Engineer: The target is a bacterial DUF2283 domain-containing protein: MRLLYDEHGDVLDVFFTEHESEVAKAGYELRKGIVLYLTAKMLPAQLTLVNYHRLTQLPAIHFDELAAHSGQIRKKLLRVVSTPPLSAILRIDPKTNYGHIMSPALLDVCVA

The starting nanobody is: EVQLVESGGGLVQAGGSLRLSCVASGIDVEDYILAWYRQPPGNERDWVATIYSGNTYYADSVKGRFTVSRDNAKNTLYLQMNSLEPEDTATYYCWDLADDIWGQGTLVTVSS

Folding the sequences together gives this model.
Amino acid sequence: MRLLYDEHGDVLDVFFTEHESEVAKAGYELRKGIVLYLTAKMLPAQLTLVNYHRLTQLPAIHFDELAAHSGQIRKKLLRVVSTPPLSAILRIDPKTNYGHIMSPALLDVCVA
Amino acid sequence: EVQLVESGGGLVQAGGSLRLSCVASGIDVEDYILAWYRQPPGNERDWVATIYSGNTYYADSVKGRFTVSRDNAKNTLYLQMNSLEPEDTATYYCWDLADDIWGQGTLVTVSS
């Protein structure tokens, strides 16, 4: 995976695909400031974290937009976030929809 | 139609090695998130390893002993299991995240 950090905006982008031609079809907000972009095959293309350093300091994050989904969309989103590579970055309890940002090393290496 | 067929399971002594195979059809293993899970007798399925876009991920319990890889020409996913322990006894499943398709499983028994 490839990291891009915008220091001015405190925005971290995580890219999961090797080629930029593997274009995100849709973005799914998991909560305010956390957006998961998926390809047409429902595979991770990108994760964007706005106010990244602030998010990492929270002891618990409520993924309220993820919690608001239902049916097949929610099942697919939970499948993606509960499996690597996403589960290496986000730890989300599917029953409560609370979680936190994983990987202190990811937090410590974010320089654009 | 997506199909996954596991093979290579069997009986092995503790400390031994096995290589499991998962032959895919209906998808290209190169383009997908593919994972190995295992289900110990009487327990739930546990994640073992994932491969996506040139990256590999491992559960802490198998890290350093197991290696996931793929052969794109044969459209096959592999799990190399070294230093096997009795606690590794399980049915091993190959999983396609995008389609939520499982193989039939292959049984691995590790005797002490």

How does it sit?

Analyst: Both the structures and the effects of mutations here are computed, not measured. Numbering runs sequentially along each chain, without an antibody scheme. The binder's CDR1 lies against target K41, L43 and P44. Its CDR2 reaches target M1, F16, E18, L43, P44, P84 and P85, with framework W47 also on P84. Its CDR3 meets target L43, R79, V80 and T83. This design is our first template, and any variant that improves on the template replaces it.

Engineer: Does I33T+T50M disrupt association with the target?

Analyst: Yes, it is predicted to disrupt it severely, leaving no reliable pose. Binder I33 rests on target L43 and P44, and binder T50 on target P84. Threonine offers that nonpolar patch less surface, and the longer methionine may crowd the proline.

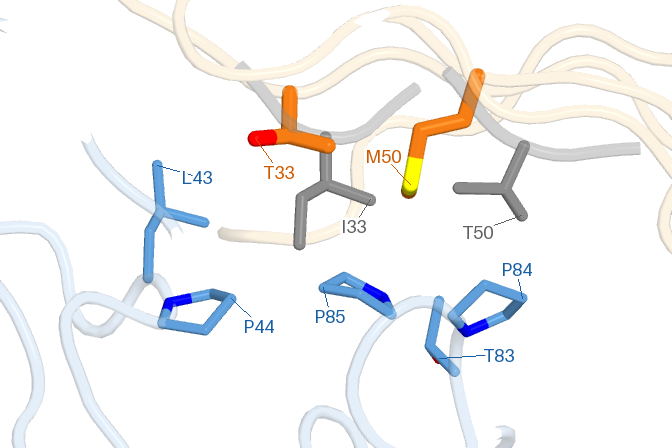
I33T+T50M near target L43, P44 and P84, with old side chains gray, new ones orange and target residues blue. In every panel, a dashed line is a polar contact in that particular model; some don't hold up in repeat predictions, and the text doesn't count them.

Engineer: Is I33E+T50W likely to hurt the interaction?

Analyst: Yes, it likely hurts badly, and the binder has no dependable placement. Glutamate would bring a charge against target L43 and P44, while tryptophan needs far more room beside target P84. Either could be responsible.

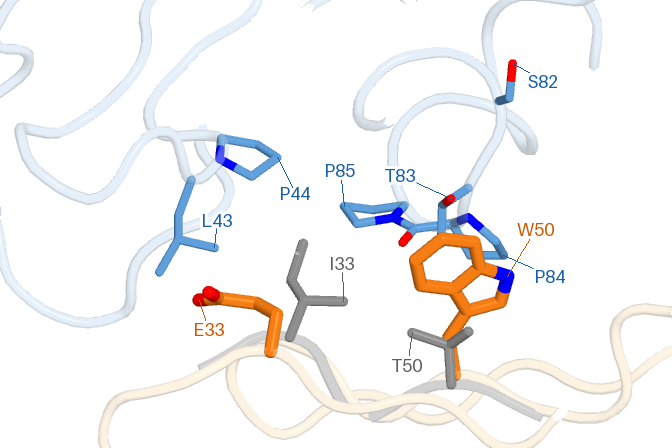
I33E+T50W overlaid on the template's pose, near target L43, P44 and P84.

Engineer: Does Y32K+Y52I make the association less stable?

Analyst: Yes, far less stable in the prediction, with no settled pose. Binder Y32 lies against target K41, which a lysine could repel. Binder Y52 contacts target F16, L43, P44 and P85 and hydrogen-bonds to the P44 backbone. Isoleucine has neither its ring nor its hydroxyl.

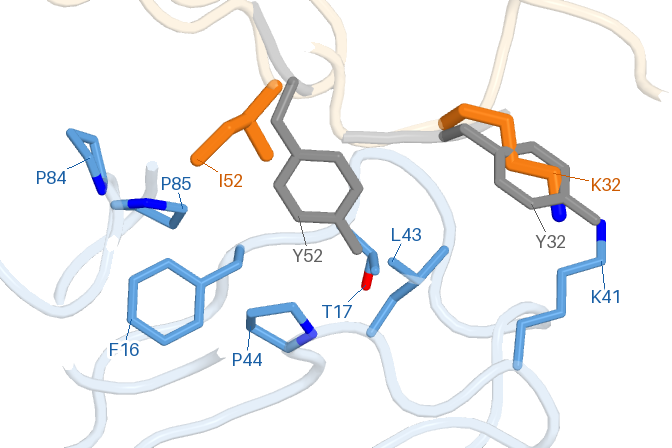
Y32K+Y52I overlaid on the template's pose, near target F16, K41, L43 and P44.

Engineer: Gain, loss or no change from Y57P+A98D?

Analyst: A large predicted loss, with the pose unresolved. Binder Y57 covers target M1, P84 and P85; proline removes that ring and constrains the backbone. Binder A98 touches target L43, a poor neighbour for a charged aspartate.

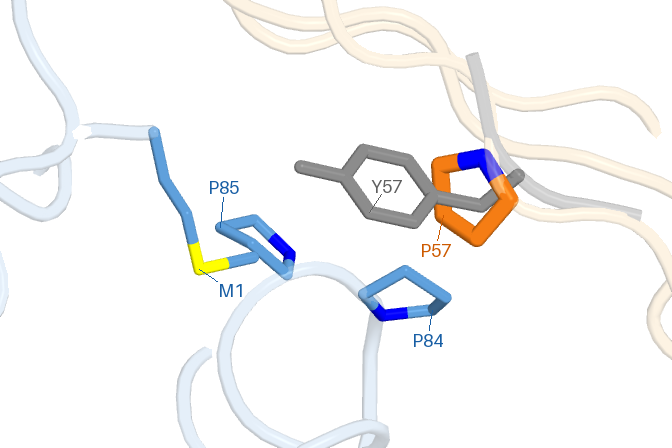
Y57P overlaid on the template's pose, near target M1, P84 and P85.

Engineer: Does Y52V+S53K disrupt association?

Analyst: Yes, heavily, and the prediction finds no convincing arrangement. Valine is probably too short to replace binder Y52 against target P44. Binder S53 hydrogen-bonds to the backbone of target F16 and E18, a close approach that lysine may not manage despite the nearby acid.

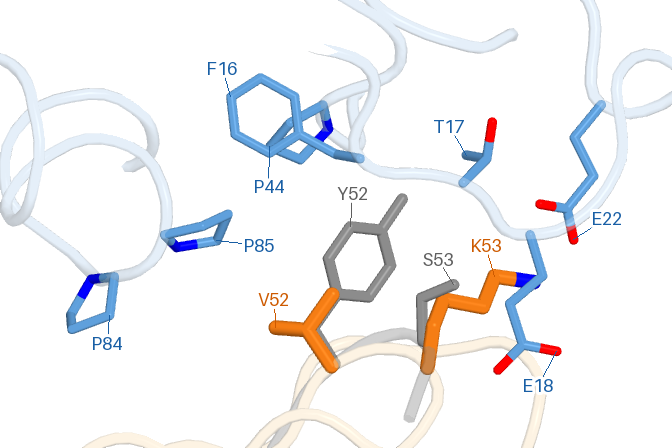
Y52V+S53K overlaid on the template's pose, near target F16, E18 and P44.

Engineer: Would Y57N+D100Q hurt the interaction?

Analyst: Yes, it is expected to hurt greatly, and placement becomes uncertain. Asparagine offers little of the tyrosine's surface to target M1, P84 and P85. Glutamine removes the charge behind binder D100's salt bridge to target R79. This pair cannot separate those effects.

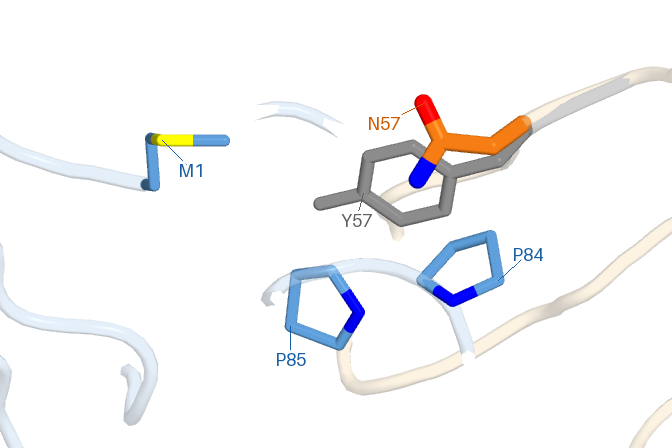
Y57N overlaid on the template's pose, near target M1, P84 and P85.

Engineer: Is the association less stable with Y52F+A98W?

Analyst: Yes, much less stable as modelled, without a trustworthy pose. Phenylalanine keeps the ring but lacks the hydroxyl that presumably bonds to the backbone of target P44. Tryptophan may also overfill the space beside target L43.

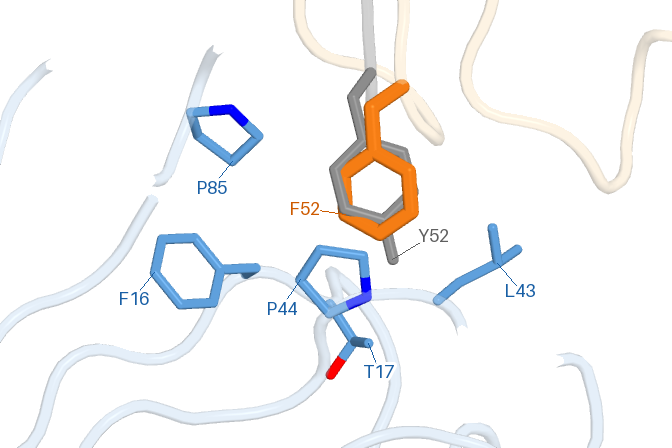
Y52F near target F16, L43, P44 and P85.

Engineer: Gain, loss or no change from D31I+N55S?

Analyst: A predicted gain, so this becomes the template. Binder D31 forms a salt bridge with target K41 but also sits near the like-charged target E22. Isoleucine gives up the bridge and packs against E22, plausibly relieving repulsion. Binder S55 keeps asparagine's hydrogen bond to the target M1 backbone. Neither mutation can be credited alone.

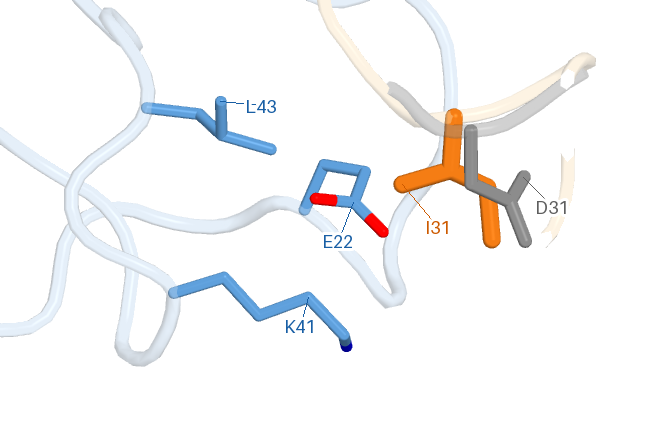
D31I near target E22, K41 and L43.

Engineer: Does Y52W+S53N disrupt the new template's association?

Analyst: Yes, the predicted disruption is severe, and no clear pose emerges. Both replacements can hydrogen-bond, but are larger and place their donors differently. The bonds to the backbone of target P44, F16 and E18 may demand the original geometry.

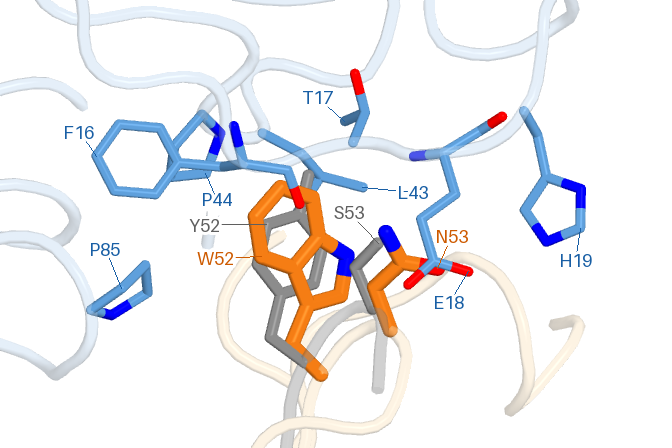
Y52W+S53N overlaid on the template's pose, near target F16, E18 and P44.

Engineer: Is Y52K+L97A likely to hurt?

Analyst: Yes, it likely hurts a great deal, with no credible docking. Lysine puts a charge where binder Y52 meets target L43, P44 and P85. Alanine would shed most of binder L97's packing against target R79, V80 and T83.

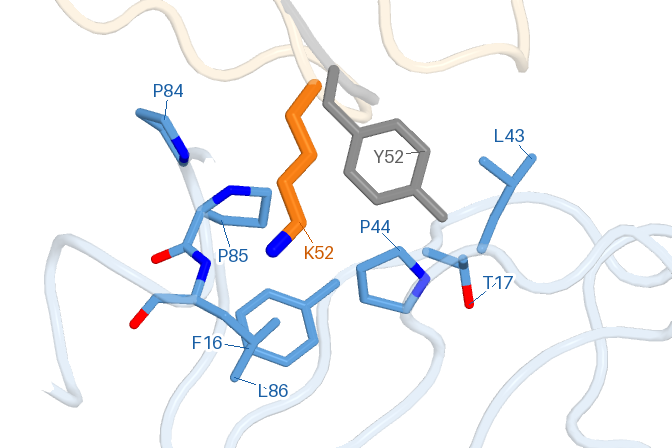
Y52K overlaid on the template's pose, near target L43, P44 and P85.

Engineer: Does S53L+Y57S destabilize the association?

Analyst: Yes, sharply in the prediction, and the pose is left in doubt. Leucine has no hydroxyl for the backbone of target F16 and E18, while serine is probably too small to cover target M1, P84 and P85.

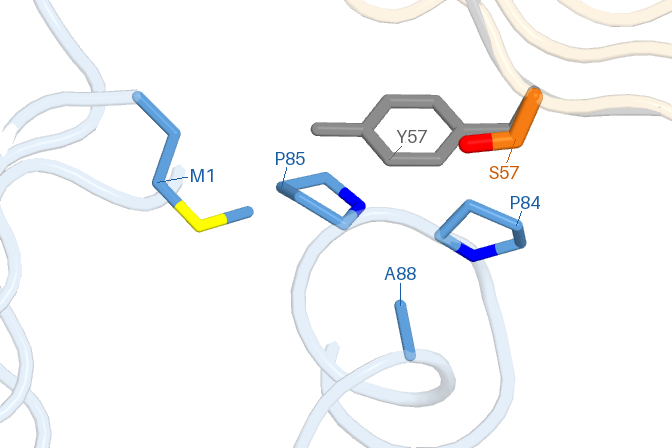
Y57S overlaid on the template's pose, near target M1, P84 and P85.

Engineer: Gain, loss or no change from Y52M+D100G?

Analyst: A large computed loss, with no firm placement. Methionine is nonpolar, but cannot reproduce tyrosine's flat ring or its bond to target P44. Glycine removes the side chain that pairs with target R79 and may loosen CDR3.

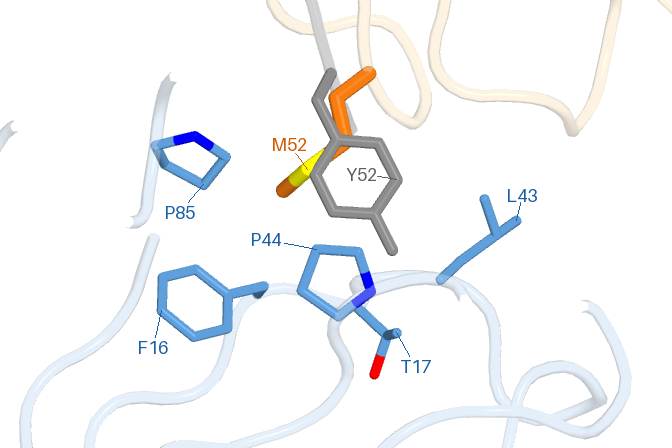
Y52M near target F16, L43, P44 and P85.

Engineer: Does D28T+I33L disrupt association?

Analyst: No, association is predicted to be strongly promoted, and this becomes the template. Binder position 28 has no consistent target contact before or after. Binder L33 touches target P44, where isoleucine also reached L43. Binder I31, T50 and Y52 also lose packing against target E22, P84 and P85, respectively. These losses don't explain the gain. Leucine's different branching may let the binder settle better, but D28T could contribute indirectly.

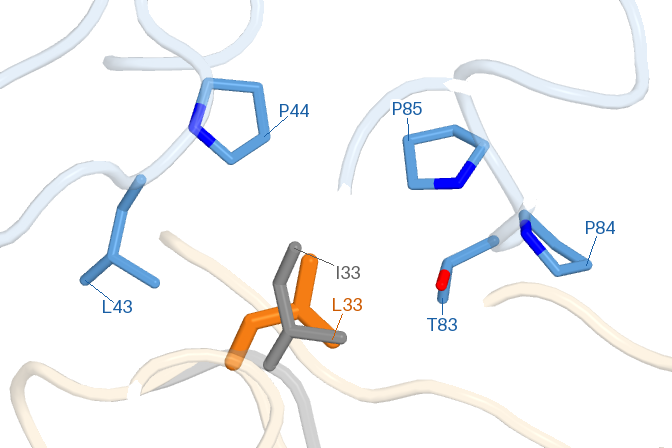
I33L near target L43, P44 and P84.

Engineer: Would Y52F+L97A hurt this template?

Analyst: Yes, it is expected to hurt badly, leaving no reliable pose. Binder Y52 now lies against target F16, T17, L43 and P44, still bonded to the P44 backbone. Even this conservative swap may cost too much, though alanine also strips packing from target R79, V80 and T83.

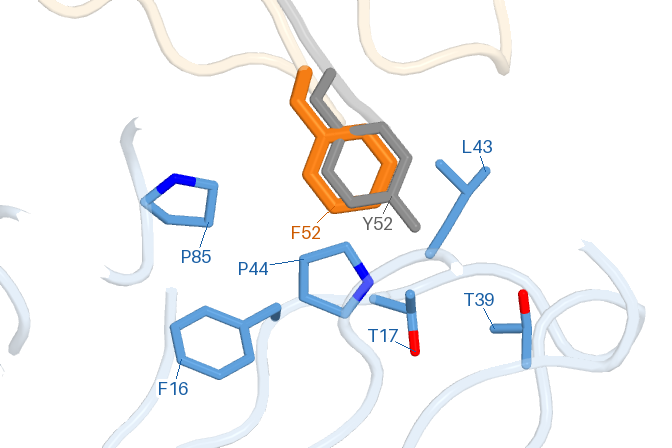
Y52F near target F16, T17, L43 and P44.

Engineer: Does T50K+A98F make the association less stable?

Analyst: Yes, far less stable as computed, and the arrangement is unresolved. Binder T50 only grazes target P84, and binder A98 sits against target L43. Both replacements are much larger and one is charged, so crowding or a buried charge are plausible causes.

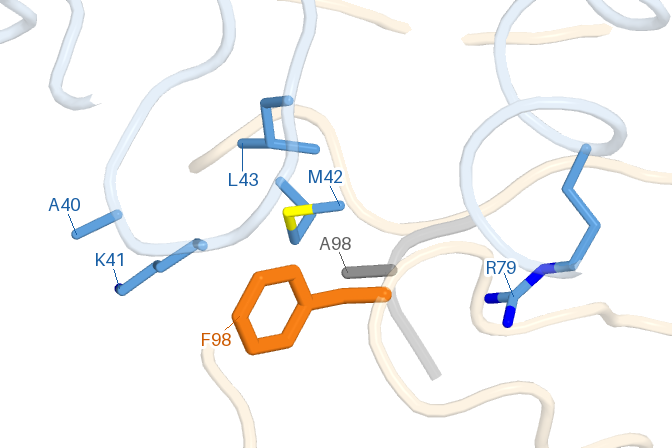
A98F near target K41, M42, L43 and R79.

Engineer: Gain, loss or no change from I31L+D100A?

Analyst: Essentially no predicted change, so the template stays. Binder I31 now rests on target K41, whereas leucine just brushes target L43. Binder A100 still touches target R79, but the salt bridge goes, as does binder L97's backbone hydrogen bond to R79. Those bonds seem dispensable here, which shifts suspicion in the earlier D100 variants toward the accompanying tyrosine mutations.

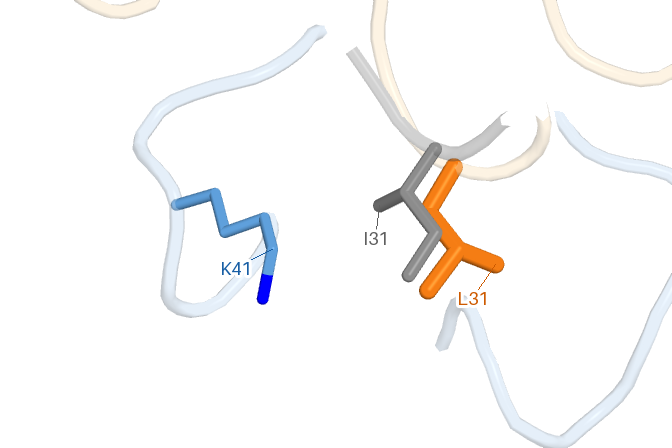
I31L beside target K41.

Engineer: Does Y52K+D100E disrupt association?

Analyst: Yes, the modelled disruption is severe, with no dependable pose. Glutamate keeps the negative charge facing target R79, and even alanine is tolerated there. The likelier cause is lysine replacing binder Y52 amid target F16, L43 and P44.

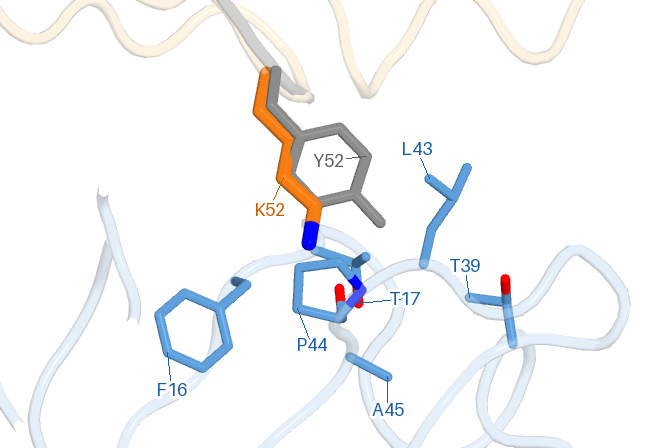
Y52K overlaid on the template's pose, near target F16, T17, L43 and P44.

Engineer: Is L33Q+G54D likely to hurt the interaction?

Analyst: Yes, it likely hurts greatly, despite added contacts. Binder Q33 still touches target P44 and hydrogen-bonds to target T83 and the P84 backbone. Binder I31, T50 and Y52 regain packing on target E22, P84 and P85. However, binder G54 only skims target E18, and aspartate puts a like charge beside it. That repulsion, or the cost of burying a polar glutamine, may outweigh the additions.

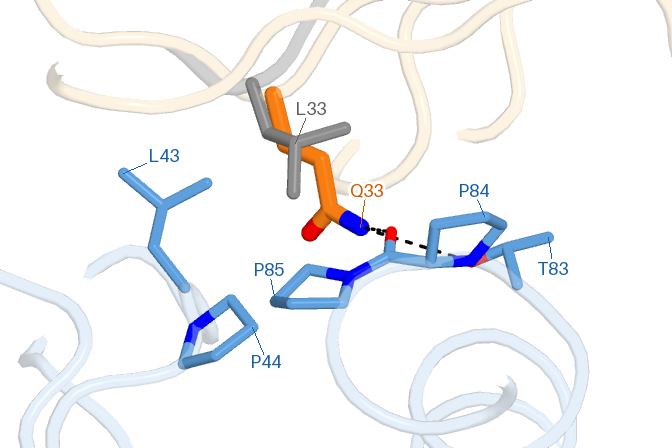
L33Q near target P44, T83 and P84.

Engineer: Does L33I+Y57W make the association less stable?

Analyst: Yes, it is predicted to be less stable, so the template stays. Isoleucine regains target L43, and binder T50 and Y52 again pack on target P84 and P85. Tryptophan keeps target P85 but trades M1 for P84. The result fits a preference for leucine at 33, although losing the M1 contact could also explain it.

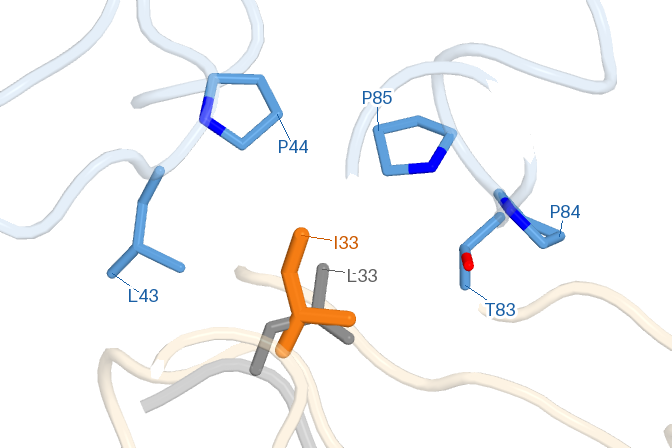
L33I near target L43, P44 and P84.

Engineer: Which design is best overall?

Analyst: The one carrying D28T+D31I+I33L+N55S, predicted to be far better than the start, with a confidently modelled interface: EVQLVESGGGLVQAGGSLRLSCVASGITVEIYLLAWYRQPPGNERDWVATIYSGSTYYADSVKGRFTVSRDNAKNTLYLQMNSLEPEDTATYYCWDLADDIWGQGTLVTVSS

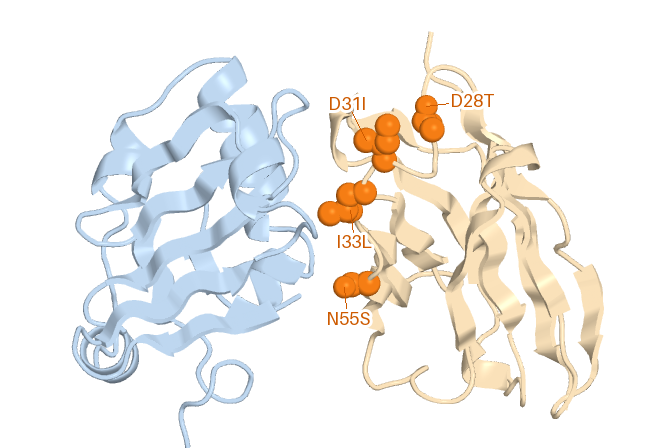
The whole final complex, with the target pale blue, the binder pale orange and side chains that differ from the start as orange spheres.

Engineer: What does this target want from a binder?

Analyst: The predictions favor nonpolar and aromatic packing, supported by hydrogen bonds to the target's backbone. They keep tyrosine at binder 52, against target F16, T17, L43 and P44. Every variant replacing it fares far worse, though each carries a second mutation. They also favor leucine at 33 on target P44, tyrosine at 57 over target M1 and P85, and W47 on target P84. Binder W95 and L97 cover the region around target R79 and T83.

At the edge, they favor an uncharged aliphatic residue at binder 31, alongside Y32 on target K41, and serine at 55 for the target M1 backbone. Binder 50, 53, 54 and 98 look best kept small, while D100's salt bridge appears optional. The predictions argue against acids near target E18 and E22, polar or charged replacements against target L43 and P44, and assuming that more contacts make a better design.